User: What surface does this minibinder cover on Armadillo repeat-containing X-linked protein 1 from bears (Ursidae)?

Target sequence: MGRTREAGCVAAGVVIGAGACYCVYRLTWGRDENFFALLFLGNYFTKIQIMKLIINFTENPAMTRELVSCKVPSELISLFNKEWDREILLNILTLFENINDNIKNEGLASSKKEFSRSSLFFLFKESGVCVKKIKALANHNDLVVKVKVLKVLTKL

Starting binder: EKKEKKKEKLKIIKSLFSGSGSQFEDLFKKAEDAFENSDNEEEYEKIIEDLVLLVIVFLLLIIRILRSID

Expert: It covers a mostly helical surface, with hydrophobic target residues such as Val24, Phe35, Leu38, Leu53 and Phe57 bordered by polar ones such as Thr46, Gln49 and Asn56. Both binder helices lie against it. All structures and outcomes here are computational predictions, and none has been measured.

User: Taking the starting binder as the baseline, what does p.Gln23Arg/p.Leu60His do?

Expert: It is disfavored by the calculation. In the baseline, Gln23 on the first helix hydrogen-bonds to target Gln49, and Leu60 on the second rests against target Phe35. The variant cannot be placed reliably, so its contacts are unknown and neither change can be singled out.

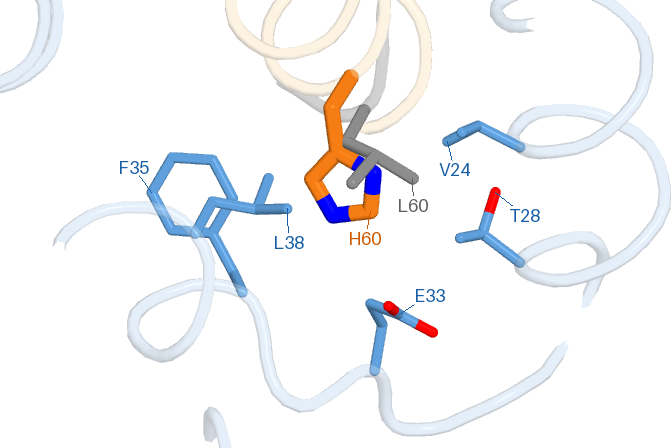
Binder p.Leu60His near target Val24, Phe35 and Leu38, with the old side chain gray, the new one orange and target residues blue. The close-ups each come from a single predicted structure, whose polar contacts are dashed; only those that persist from model to model count as bonds in the text.

User: And p.Arg67Gln, near the end of the second helix?

Expert: This variant underperforms in silico. Arg67 hydrogen-bonds to the backbone of target Thr28. Shorter, uncharged glutamine may not manage that, though the variant's placement is too uncertain to tell.

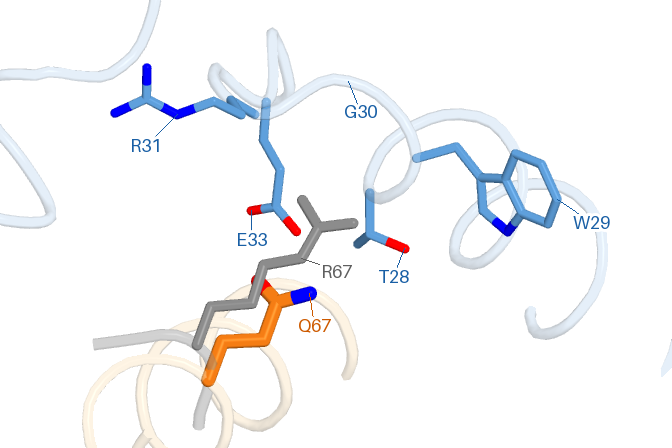
Binder p.Arg67Gln near target Thr28, Arg31 and Glu33.

User: What about p.Ser20Thr/p.Tyr44Lys?

Expert: It scores about level with the baseline, which stays. Ser20 hydrogen-bonds to target Asn56, while Tyr44 has no stable contact. The variant's position is uncertain, so whether threonine keeps that bond is unknown.

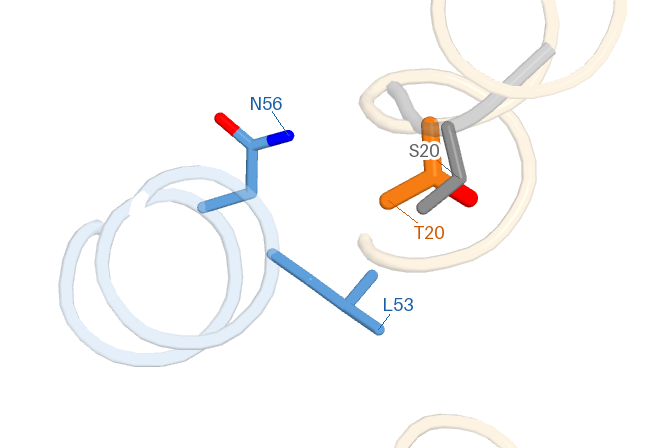
Binder p.Ser20Thr beside target Leu53 and Asn56.

User: How does p.Leu53Met fare?

Expert: The modelled interface neither improves nor deteriorates. Binder Leu53, in the middle of the second helix, nestles among target Leu38, Leu41, Thr46 and Ile50. Methionine keeps all but Ile50, suggesting that this pocket accepts another similarly sized hydrophobic side chain. Leucine stays.

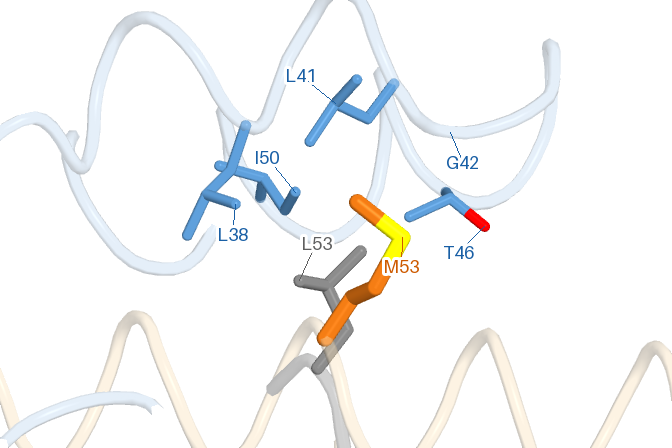
Binder p.Leu53Met among target Leu38, Leu41, Thr46 and Ile50.

User: What happens with p.Phe35Tyr/p.Asp39Lys?

Expert: The calculation shows no real preference, so the baseline stands. Binder Phe35 touches target Arg5 and Cys9, whereas tyrosine has no lasting contact, so that ring's contribution may be dispensable. Loop position 39 makes no consistent contact with either charge.

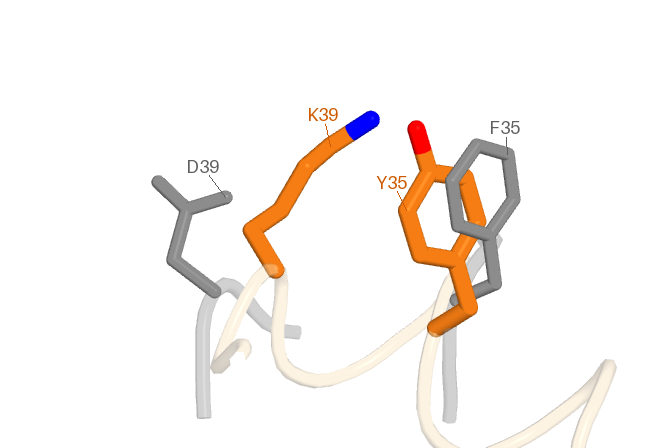
Binder p.Phe35Tyr/p.Asp39Lys, with the old binder overlaid on the new pose and no target residue near enough to draw.

User: And p.Gln23Ile?

Expert: It performs much like the baseline and is not kept. Glutamine's hydrogen bonds to target Gln49 give way to nonpolar contact with target Gln49, Lys52 and Leu53. Packing may make up for the missing bonds.

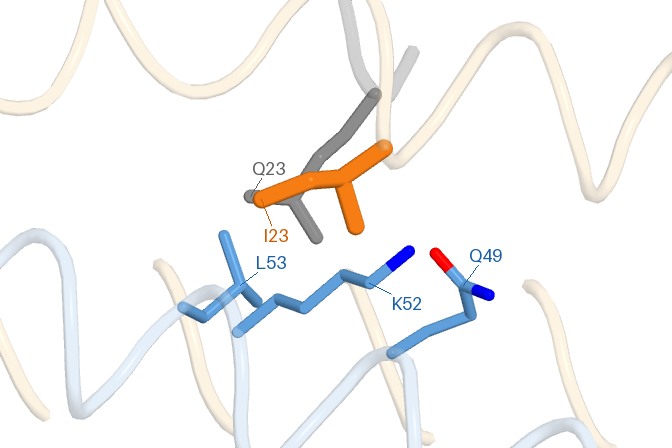
Binder p.Gln23Ile beside target Gln49, Lys52 and Leu53.

User: Does p.Leu51Ile matter?

Expert: It is expected neither to help nor to hurt, and leucine stays. Neither isomer holds a contact from this second-helix position. Binder Ser20 loses its hydrogen bond to target Asn56 at no apparent cost.

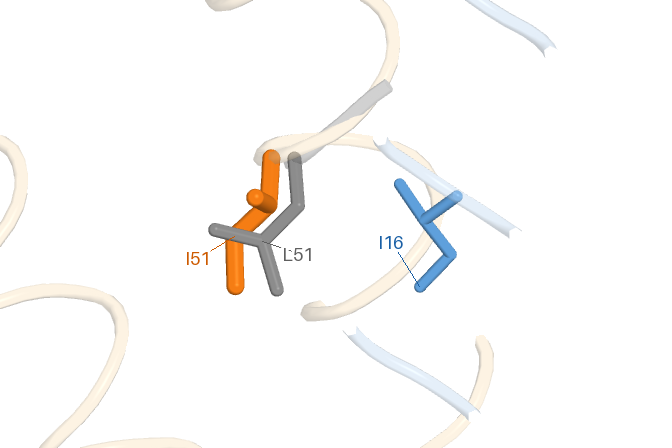
Binder p.Leu51Ile near target Ile16.

User: What does p.Glu32Trp/p.Leu51Val give?

Expert: The modelled interface improves, and this becomes the baseline. Neither original residue engages the target consistently. Now Trp32, on the first helix, lies against target Arg5, Gly8 and Cys9, and Val51 meets target Ile16. A broad ring plausibly suits the flat patch around a glycine, but neither change is tested alone.

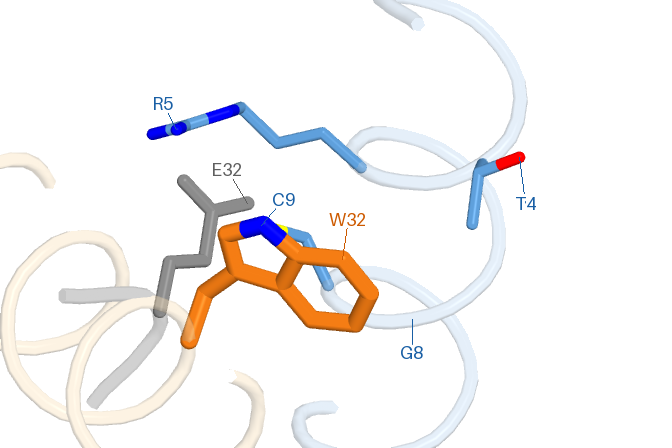
Binder p.Glu32Trp against target Arg5, Gly8 and Cys9, with the old binder overlaid on the new pose.

User: How about p.Val52Ile/p.Leu54Phe?

Expert: The pair outperforms the baseline in silico and is carried forward. Ile52 keeps valine's contact with target Ile16 and also reaches target Ala20. Phe54 covers target Gln49, Ile50 and Leu53, as leucine does. Larger side chains may fill the hydrophobic interface better, outweighing lost hydrogen bonds from binder Ser20 and Asp50, though their separate shares are unknown.

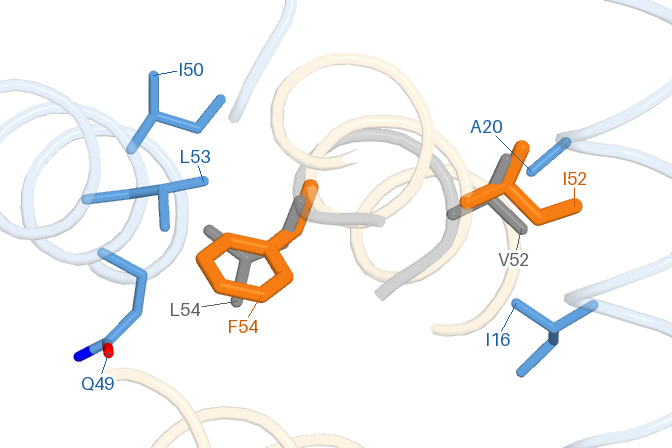
Binder p.Val52Ile/p.Leu54Phe with target Ile16, Ala20, Gln49, Ile50 and Leu53.

User: And p.Lys30Val/p.Val57Met?

Expert: It scores far below the baseline. Lys30, on the first helix, leans on target Phe45, a contact valine loses. Val57 sits among target Leu38, Ile50 and Leu53, and methionine extends to target Phe35 and Ile54 too. Meanwhile binder Leu53 loses target Leu38 and Ile50. Crowding in the core, the loss at position 30, or both could be responsible.

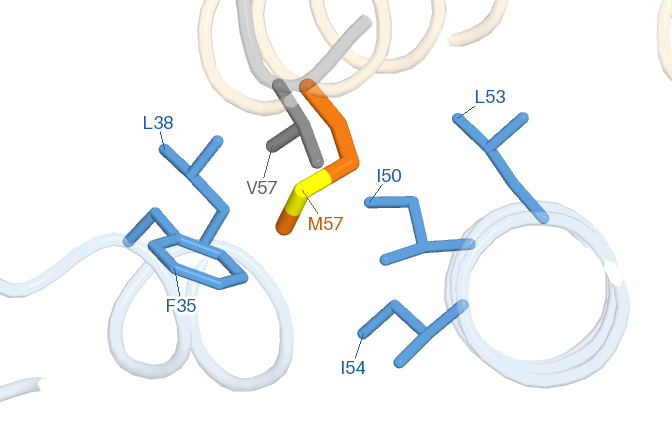
Binder p.Val57Met among target Phe35, Leu38, Ile50, Leu53 and Ile54.

User: What about p.Gly19Ala?

Expert: The predicted outcome is essentially unchanged, so glycine stays. Gly19 only grazes target Asn56, while alanine rests against it and forms a backbone hydrogen bond. This closer contact brings no evident gain.

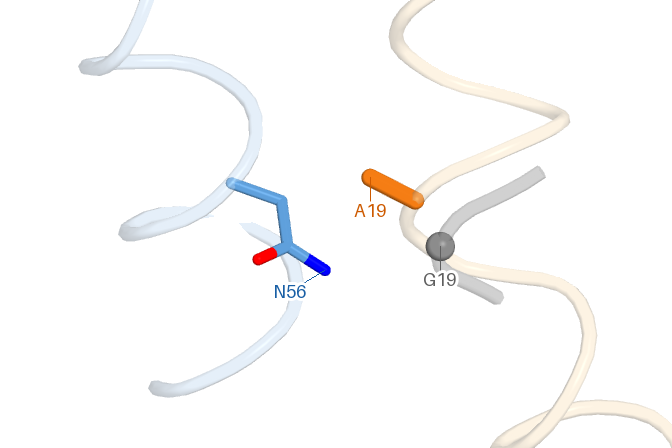
Binder p.Gly19Ala beside target Asn56.

User: How does p.Val51Leu/p.Arg64Lys compare?

Expert: It is favored by the calculation and becomes the baseline. Position 51 returns to leucine and, in this model, loses target Ile16. Arg64 forms a salt bridge with target Glu33 and touches target Phe35 and Cys70. Lys64 instead pairs with target Asp32 and touches target Met63. Binder Asp50 also regains its hydrogen bond to target Thr46. Lysine may fit this acidic loop better, but its effect is not isolated.

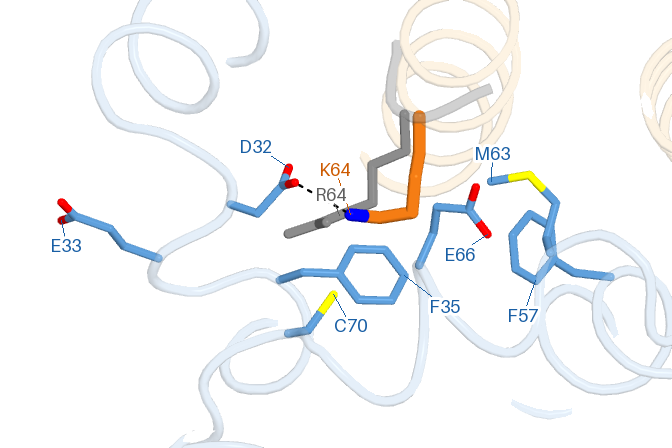
Binder p.Arg64Lys near target Asp32, Glu33, Met63 and Cys70.

User: What comes of p.Leu16His/p.Glu49Phe?

Expert: The modelled interface deteriorates sharply. Leu16 lies against target Asn56 and Phe57, and histidine keeps only Phe57. Phe49 reaches target Leu41, where glutamate has no stable contact. On the first helix, Glu8 loses target Asn60, and Lys9 loses target Ala62 and Met63. A polar ring at position 16 may unseat that helix, although Phe49 could also contribute.

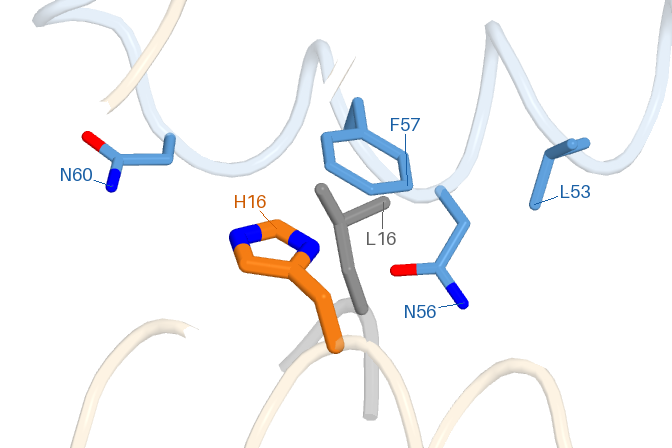
Binder p.Leu16His near target Leu53, Asn56, Phe57 and Asn60.

User: And p.Ile47Glu, early in the second helix?

Expert: It scores above the baseline and is kept. Isoleucine holds no contact, and glutamate only brushes target Asn43, but nearby binder Asp50 gains a hydrogen bond to that residue's backbone. A charged side chain may suit this polar edge and help the helix settle.

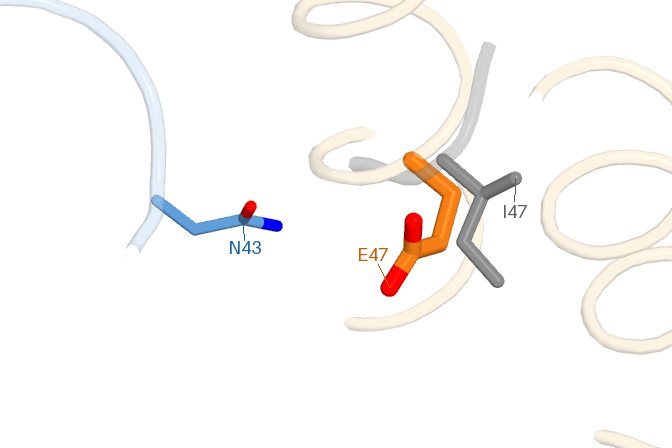
Binder p.Ile47Glu near target Asn43.

User: What about p.Glu47Ala?

Expert: It is expected to hurt badly, so Glu47 stays. Alanine loses the light touch on target Asn43, and distant contacts vanish, including the salt bridge from binder Lys5 to target Glu106. Glutamate thus comes out ahead of both nonpolar residues tried here, but its slight local contact does not explain so large a drop.

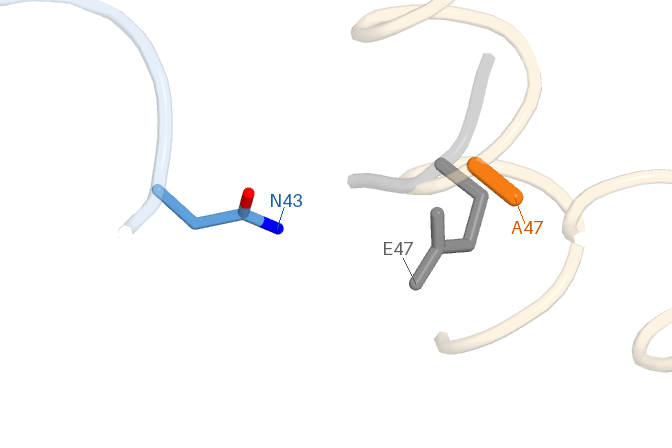
Binder p.Glu47Ala near target Asn43.

User: And p.Gly19Ser/p.Ile56Ala?

Expert: The variant underperforms in silico. Ser19 hydrogen-bonds to target Asn56, which glycine merely skims. Ile56 spans target Ala20, Cys23 and Val24, whereas alanine reaches only Ala20. Lost hydrophobic packing is a plausible cause, though serine's effect cannot be separated from it.

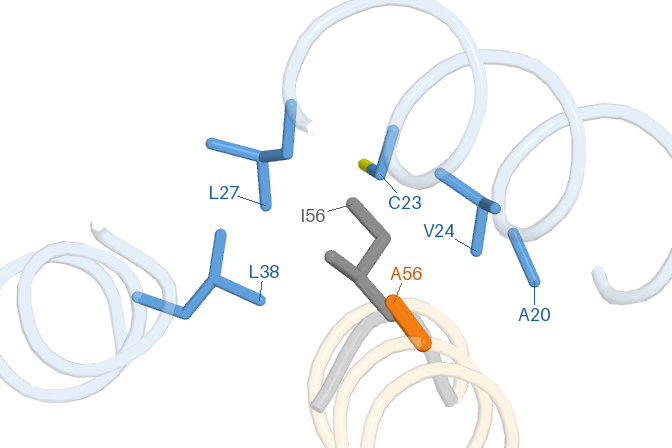
Binder p.Ile56Ala near target Ala20, Cys23 and Val24.

User: Which design comes out best overall?

Expert: The one carrying p.Glu32Trp/p.Ile47Glu/p.Val52Ile/p.Leu54Phe/p.Arg64Lys. It scores far above the starting binder, and its interface is predicted with confidence.

Final binder: EKKEKKKEKLKIIKSLFSGSGSQFEDLFKKAWDAFENSDNEEEYEKEIEDLILFVIVFLLLIIKILRSID

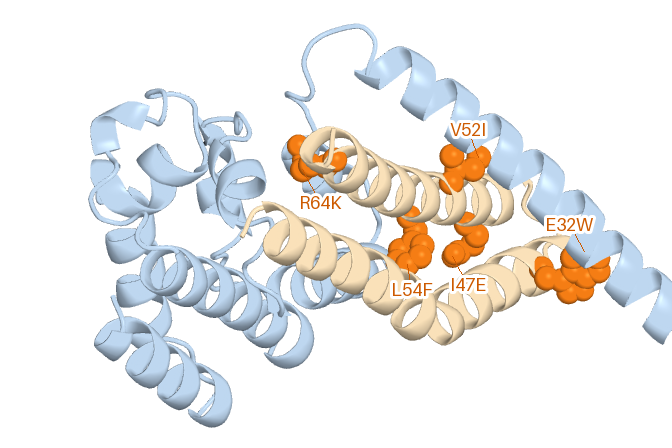
The whole final complex, with the target pale blue, the binder pale orange and side chains that differ from the start as orange spheres.

User: So what does this target want from a binder?

Expert: The predictions favor a hydrophobic second helix with polar contacts at its ends. Binder Ile52, Ile56 and Leu59 cover the target helix running from Ile16 to Val24. Binder Leu53, Phe54, Val57, Leu60 and Leu61 fill the surface formed by target Phe35, Leu38, Ile50, Leu53 and Phe57. The favored variants have isoleucine at 52 and an aromatic ring at 54.

On the first helix, the models favor nonpolar Ile12 and Leu16 against target Phe57, Lys30 against target Phe45, and a large ring at 32 over target Arg5 and Cys9. Position 23 tolerates glutamine or isoleucine.

At the edges, they favor glutamate at 47 and Asp50 near target Asn43, lysine at 64 beside target Asp32, and arginine at 67 reaching the backbone of target Thr28.

The clearest things to avoid are alanine at 47 and glutamine at 67, each disfavored on its own. Histidine at 16 or 60, alanine at 56 and methionine at 57 are suspect too, but appear only in paired changes. Extra contacts alone do not ensure better predicted binding.